# Mutating a nanobody against arsenate reductase

The target is arsenate reductase from Methanomicrobiales: MKQKVLFIGTNNAARTQMAEGYLRARYGDRYEACSAGIAPTALDPLAARMMGEIGVDISKQRAKDLALFDGKEMDYVVVLCAGGVCPMFPWAKETIHVDFPDPGRATGTPDKVMAAYRRSRDAVTAWLDGRFGVK

The binder starts as this nanobody: QVKLEESGGGLVQAGRSLRLSCAASEHLSNFLSMGWFRQAPGKERESVAVITISSGTTSYADSVKGRFTISRDNAKKTLYLQMNSLKPEDTAVYYCAARRRGSFNFGSWGQGTQVTVSS

Predicted structure:
């Protein structure tokens, strides 16, 4: 039976979507991945493009409200909050807090913005490989 | 404390439609999000649909996707739930709820309105 992993952020737009898609694509034999936010917006198209560069299609994923997961027990909850109020999810067997820079705040030329998204993607995927890729 | 009052419930045949309304005592922009929840007899209350007020982004439980639509009218301070293609499994007390910025949980709740779907 697959272990359930919920990634929680604010907007559920970039980092949490990349995390959901990567865990599902690389480790979906062991994990059931989902993601949510406390103020969802929409899947960030640059995040989808960056995941496409590494062969992971997240284009069908949607931003969704954390309230839809009320009462649903998770084996792991990974909270991607940065400097603000971190959501509490009481139906988690284990809660992990991790902070990745928000690529949506990047400014400058298109190349600099894309570099920020790649750095965020690479940080997220490397962390997931280290945390969930063993065994 | 905001007051939330649901209306529009009732008895309806399967396959038919019903629209629920929730009147709020303050501007909807005061809330981070609003939603509809339901509780059937002997079951835990469950999330049905949530709207994030600032972005307009909607989220739906899988059981109602494609059949129910959450919306709001800011001028009337009213939240709506359009329920199409109703099934007996949709029978429940439906609650309107609101979540303020800085709050993790939905802290404001209506009294509920009964929806009964007969075969």
């Amino acid at each position: 039976m697959k272990q359930k992993v919920l990634f929680i952020g604010t907007n559920n737009a970039a980092r949490t979507q990349m995390a959901e898609g990567y865990l599902r694509a690389r480790y979906g034999d062991r994990y059931e991945a989902c993601s949510a936010g406390i103020a969802p917006t929409a899947l960030d198209p640059l995040a989808a493009r960056m995941m496409g560069e590494i062969g992971v299609d997240i284009s069908k994923q949607r931003a969704k409200d954390l309230a839809l997961f009320d009462g649903k027990e998770m084996d792991y909850v990974v909270v991607l909050c940065a400097g603000g109020v971190c959501p509490m999810f009481p139906w988690a067997k284990e809660t992990i807090h991790v902070d990745f820079p928000d690529p949506g705040r990047a400014t400058g030329t298109p190349d600099k913005v894309m570099a920020a998204y790649r750095r965020s993607r690479d940080a997220v995927t490397a962390w997931l490989d280290g945390r969930f890729g063993v065994k | 404390q905001v007051k939330l009052e649901e209306s529009g419930g009732g008895l309806v045949q399967a396959g038919r439609s019903l629209r629920l309304s929730c009147a709020a005592s303050e501007h909807l922009s005061n809330f981070l999000s609003m939603g509809w929840f339901r509780q059937a007899p002997g079951k835990e209350r469950e999330s049905v649909a949530v709207i994030t007020i600032s972005s307009g982004t909607t989220s739906y439980a899988d059981s109602v996707k494609g059949r129910f639509t959450i919306s709001r009218d800011n001028a009337k301070k009213t939240l709506y739930l359009q329920m199409n293609s109703l099934k007996p499994e949709d029978t429940a007390v439906y609650y309107c709820a609101a979540r303020r910025r800085g709050s993790f949980n939905f802290g404001s709740w209506g009294q509920g309105t009964q929806v009964t779907v007969s075969s």

Numbering runs sequentially along each chain rather than by an antibody scheme. All structures and binding outcomes here are computed estimates, and none has been measured.

The site combines target loops around I38 to T41, D65 and M88 with a helical stretch from L66 to L68. The nanobody meets it with CDR2, CDR3 and part of its framework. Each design is built from and compared with the current lead, initially the starting sequence.

## N to S at position 30, G to L at position 102

Q: Is this pair likely to make the binder stickier?

A: Yes, likely stickier. Position 30 in CDR1 has no steady contact before or after. In CDR3, G102 has none, but L102 rests against target I38, while binder F104 trades target P87 and M88 for D70 and W91. The added hydrophobic contact plausibly helps, though neither mutation is tested alone. This becomes the current lead.

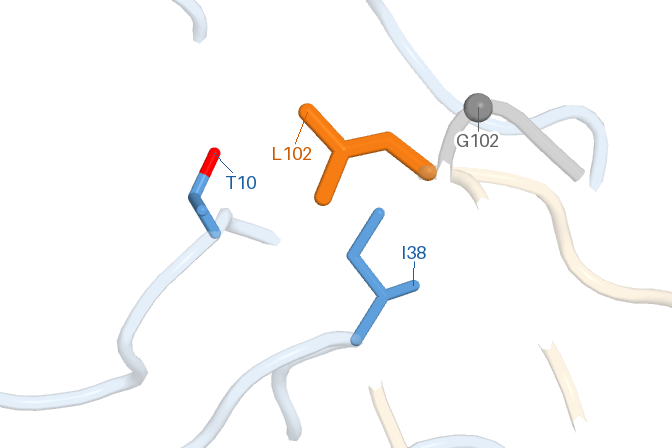
G to L at position 102 near target T10 and I38, with the old side chain gray, the new orange and target residues blue. Only one of the repeated predictions is pictured each time, with dashes for its possible hydrogen bonds; the description keeps to bonds found in a majority of the models.

## L to F at position 32, S to T at position 33

Q: Should I prioritize these mutations when choosing binders to make?

A: No, predicted binding falls sharply. In the lead's CDR1, L32 lies against target A39 and S33 grazes target D65. The variant has no reliable placement, perhaps because there is little room for extra bulk.

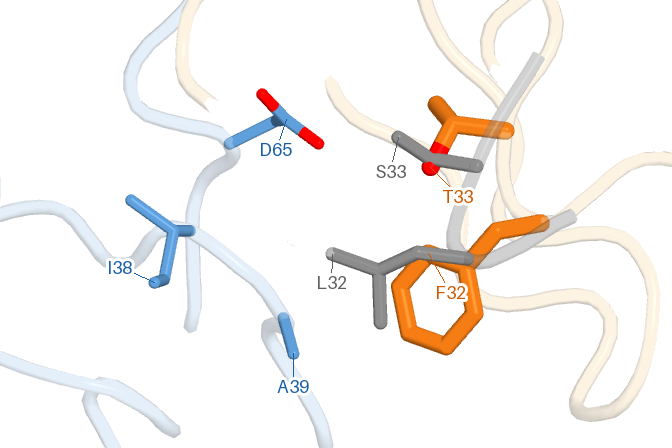
L to F at position 32 and S to T at position 33, near target I38, A39 and D65.

## S to F at position 33, R to H at position 99, L to P at position 102

Q: In what direction, if any, would these move predicted binding?

A: Steeply downward, with no dependable binding arrangement. The lead's R99, in CDR3, forms a salt bridge with target D65 and a hydrogen bond to the target I38 backbone. Shorter, mostly neutral histidine probably cannot do both. F33 also adds bulk near D65, and P102 replaces the leucine touching I38.

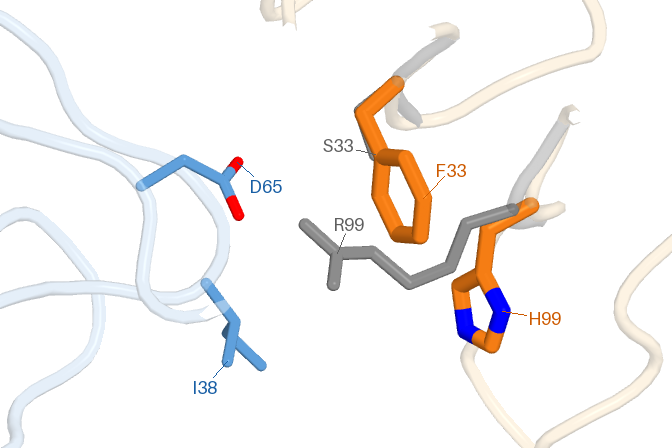
S to F at position 33 and R to H at position 99, overlaid on the lead's pose near target I38 and D65.

## L to F at position 32, S to N at position 59

Q: True or false: this pair changes predicted binding very little.

A: False; it deteriorates greatly, and the variant cannot be placed with confidence. The lead's S59, in CDR2, hydrogen-bonds to the target D65 backbone and nestles against target K64, D65 and L68. Asparagine may crowd that spot, but F32, replacing the leucine on target A39, could equally be responsible.

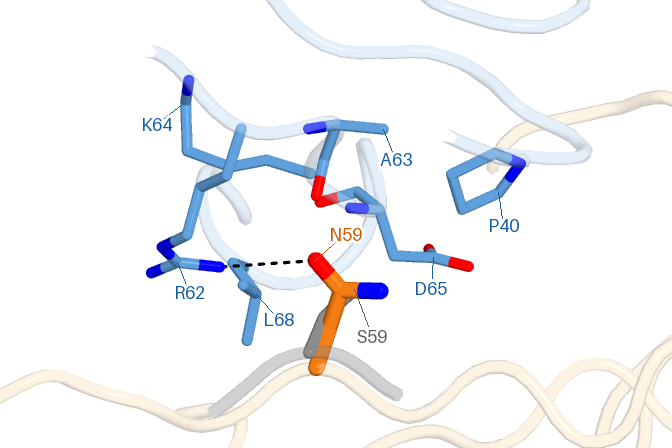
S to N at position 59, near target K64, D65 and L68.

## L to I at position 32, F to W at position 104

Q: What consequence do these mutations have for binding?

A: It is predicted to strengthen. I32 keeps the contact with target A39. In CDR3, F104 touches target L66, D70, F89, P90 and W91, whereas W104 lies against M88, P90 and W91, a nonpolar patch that may suit its broader ring. Binder T52 gains a hydrogen bond to the target P40 backbone, and S59 loses target K64. Both mutations enter the current lead.

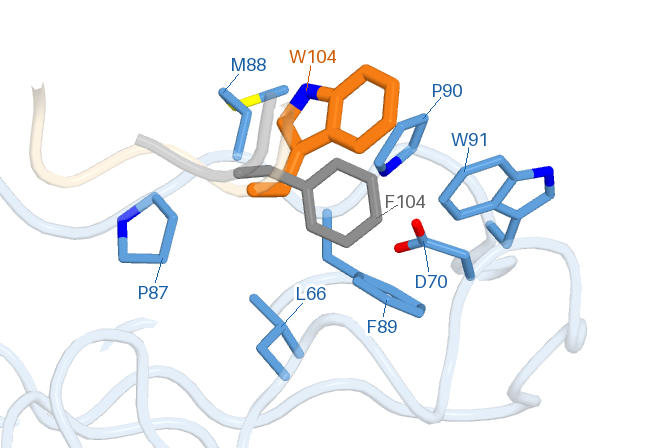
F to W at position 104, near target M88, P90 and W91.

## S to I at position 33, L to A at position 102, S to Y at position 103

Q: Is this combination likely to make the binder stickier?

A: No, likely far less sticky, and no convincing complex emerges. The lead's L102 now touches target I38 and V85, which alanine may be too short to reach. Bulky residues also replace two serines that only brush the target, S33 at D65 and S103 at I38 and P87.

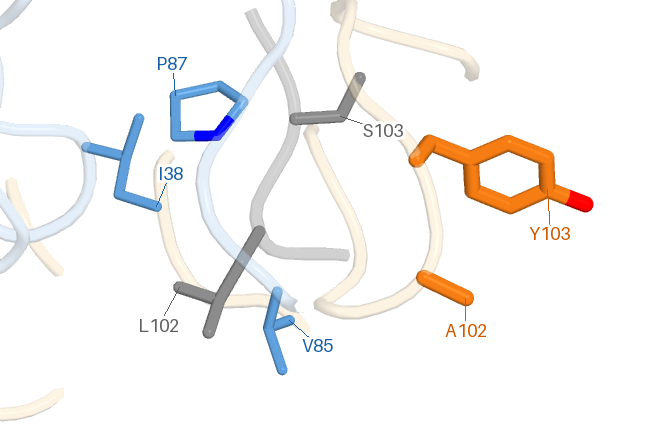
L to A at position 102 and S to Y at position 103, overlaid on the lead's pose near target I38, V85 and P87.

## T to S at position 52, W to F at position 104

Q: Do these mutations deserve priority?

A: No, predicted binding falls. In CDR2, S52 keeps the hydrogen bond to target P40 but, lacking threonine's methyl group, loses target A39. F104 returns to its previous contacts and gives up target M88, while S59 regains target K64. Either loss could matter, and phenylalanine's wider spread of contacts does not rescue the design.

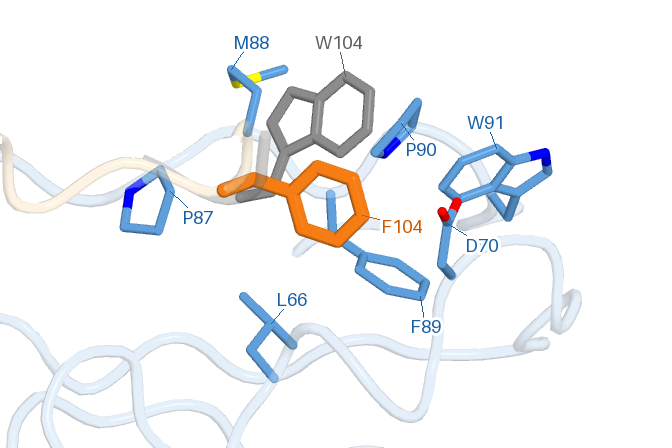
W to F at position 104, near target L66, D70, M88, P90 and W91.

## S to M at position 55, S to F at position 103, W to M at position 104

Q: Which way would these move predicted binding?

A: Far downward. In CDR2, M55 loses serine's hydrogen bond to the target P40 backbone and its contact with target T41. F103 finds no steady partner, and M104 leaves the tryptophan's patch to skim target I38. Binder I32 loses target A39, and T52 touches P40 without its hydrogen bond. The grip appears to loosen in all three CDRs.

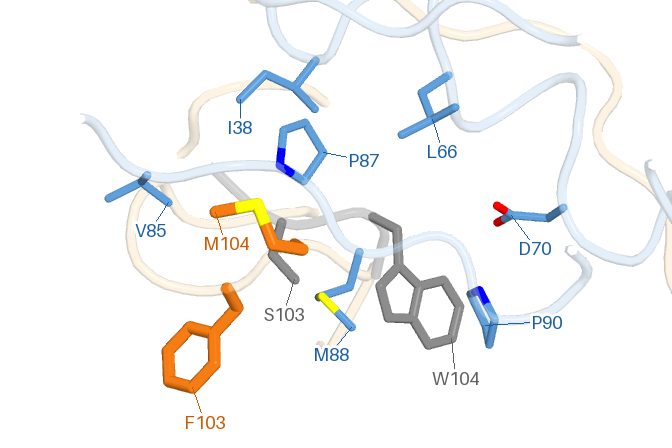
W to M at position 104 and S to F at position 103, near target I38, M88 and P90.

## T to Y at position 57, S to R at position 59, L to S at position 102

Q: True or false: predicted binding hardly changes with this trio.

A: False; it drops heavily, leaving no trustworthy pose. The lead's T57, in CDR2, sits against target P40 and T41 and hydrogen-bonds to their backbones. Tyrosine there and arginine beside target D65 may be too large, while S102 removes the hydrophobic side chain covering target I38 and V85.

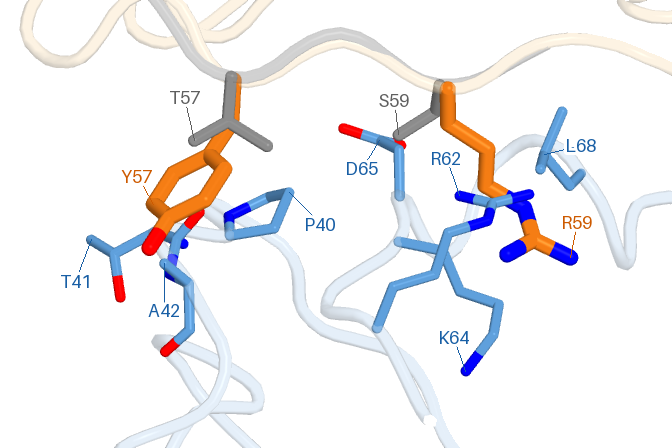
S to R at position 59 and T to Y at position 57, overlaid on the lead's pose near target P40, T41 and D65.

## S to T at position 59, L to F at position 102, S to D at position 103

Q: What do these mutations do to binding?

A: It is predicted to become much weaker. Yet T59 keeps serine's contacts and adds target K64, F102 adds target T10 and P87, and D103 hydrogen-bonds to the target M88 backbone. Binder W104 also gains target L66 and F89. The contacts do not explain this result.

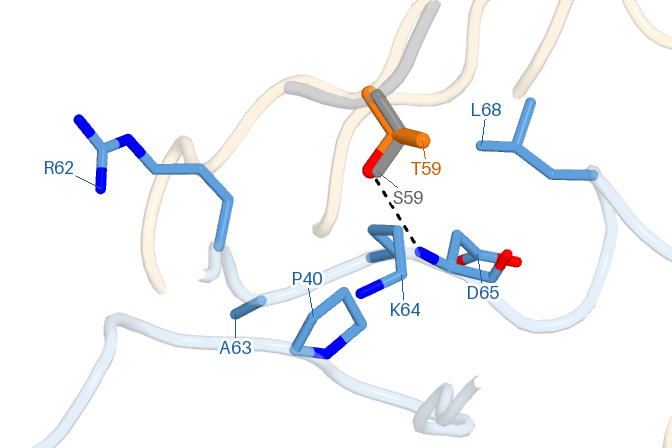
S to T at position 59, near target K64, D65 and L68.

## S to Q at position 59, F to W at position 106

Q: Is this pair likely to stick better?

A: No, likely much worse, with no credible placement. The lead's F106, in CDR3, leans on target A67, and S59 sits against neighboring D65 and L68. Enlarging both may overcrowd this stretch.

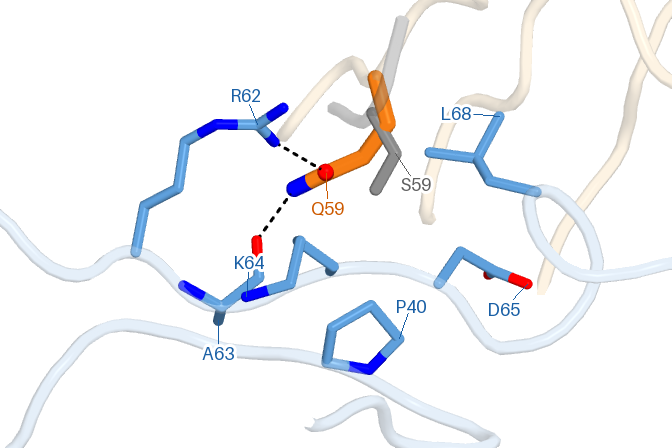
S to Q at position 59, near target K64, D65 and L68.

## T to P at position 58, L to Y at position 102

Q: Should I put this pair high on my list?

A: No, predicted binding falls a long way. P58 loses threonine's faint contact with target R62, and Y102 holds neither target I38 nor V85, although S59 picks up target K64. Tyrosine may fit poorly, or proline may distort the CDR2 backbone.

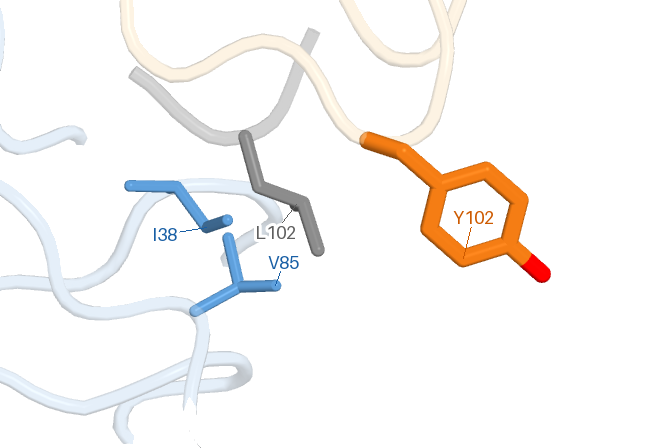
L to Y at position 102, near target I38 and V85.

## T to M at position 57, S to I at position 59, W to E at position 104

Q: Where would these send predicted binding?

A: Sharply downward, and the binder's position becomes uncertain. M57 and I59 lack the hydroxyls that the lead offers to the target backbone at P40, T41 and D65. Charged glutamate is also probably a poor partner for target M88, P90 and W91.

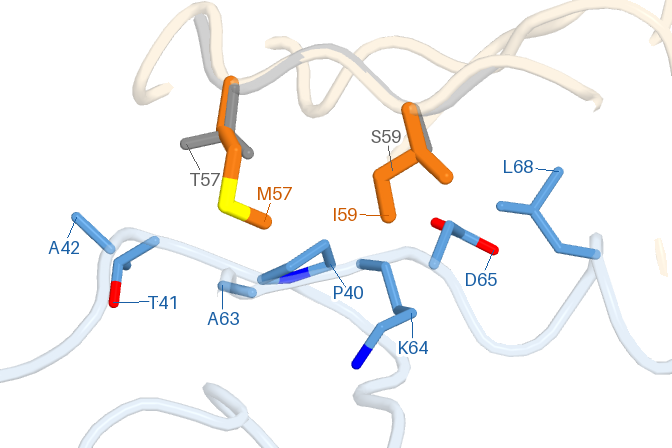
S to I at position 59 and T to M at position 57, overlaid on the lead's pose near target P40, T41 and D65.

## S to I at position 33, R to L at position 99, L to V at position 102

Q: True or false: these leave predicted binding about the same.

A: False; it deteriorates severely, without a reliable complex. L99 cannot form arginine's salt bridge with target D65 or its hydrogen bond to target I38. With I33 nearby, D65 would face greasy neighbors, a plausible penalty. V102 also shortens the reach toward I38 and V85.

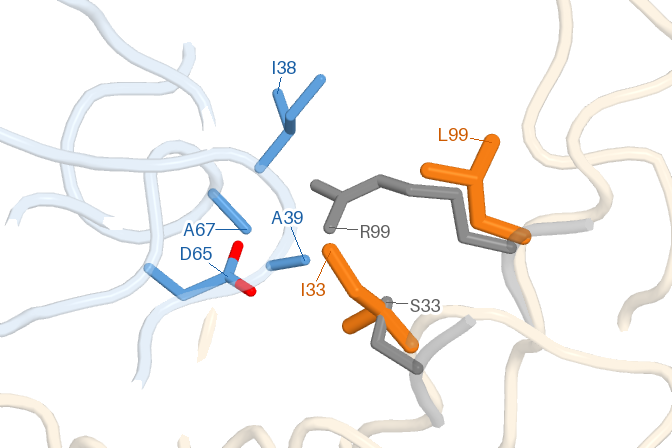
S to I at position 33 and R to L at position 99, overlaid on the lead's pose near target I38 and D65.

## S to Q at position 55, R to K at position 99, W to I at position 104

Q: How does this trio affect binding?

A: It is predicted to weaken, and the binder settles elsewhere. Q55 leaves target P40 and T41 for R119. K99 leaves I38 and D65 for a hydrogen bond to target Y22 and a salt bridge with D129. I104 moves to target Y22, A25 and R26. Keeping the positive charge does not preserve the original site in this combination.

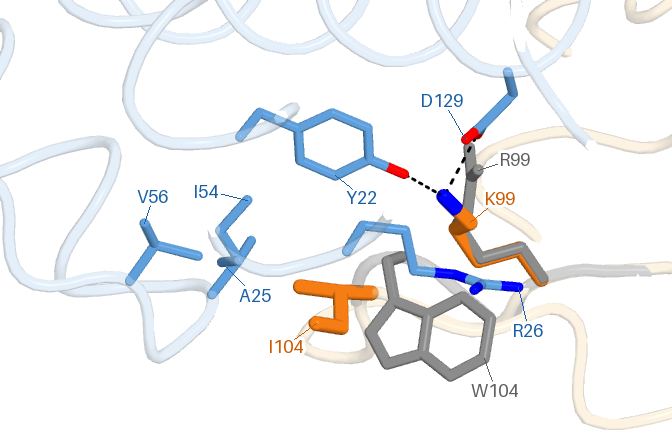
W to I at position 104 and R to K at position 99, with the old binder overlaid on the new pose near target Y22, R26 and D129.

## T to I at position 57, R to Q at position 100, R to Y at position 101

Q: Are these mutations likely to make the binder stickier?

A: Yes, likely stickier. I57 stays against target P40 and T41 but loses threonine's hydrogen bonds, and T52 loses its bond to P40. In CDR3, neither arginine has a steady contact; Q100 has none either, and Y101 only brushes target I38. The contacts do not clearly explain the gain, though branched isoleucine may fit well or less positive charge may help. This becomes the current lead.

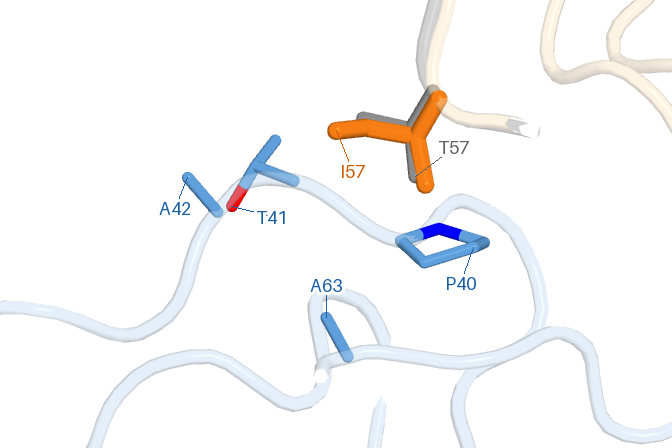
T to I at position 57, near target P40 and T41.

## The best design

The best design carries S30, I32, I57, Q100, Y101, L102 and W104. It has a confidently modelled interface and is predicted to bind far better than the start: QVKLEESGGGLVQAGRSLRLSCAASEHLSSFISMGWFRQAPGKERESVAVITISSGITSYADSVKGRFTISRDNAKKTLYLQMNSLKPEDTAVYYCAARQYLSWNFGSWGQGTQVTVSS

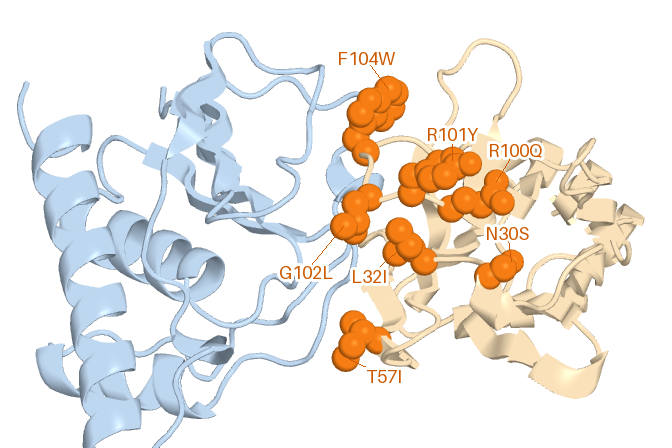
The whole final complex, with the target pale blue, the binder pale orange and the mutated side chains as orange spheres.

## What this target wants

The predictions favor binder R99 bridging target D65 and the I38 backbone, with small hydroxyl residues S47, S55 and S59 bonding to the target backbone at A67, P40 and D65. Around these, they favor well-fitted nonpolar contacts: I32 and T52 on target A39, I57 on P40 and T41, L102 on I38, W104 on M88, P90 and W91, F37 and F106 on A67, and V50 beside D65.

They disfavor designs that enlarge binder positions 33, 55 or 59, put phenylalanine at 32, or replace R99, L102, W104 or S103. Because mutations always come in groups, these are patterns rather than isolated effects, and extra contacts alone do not guarantee better predicted binding.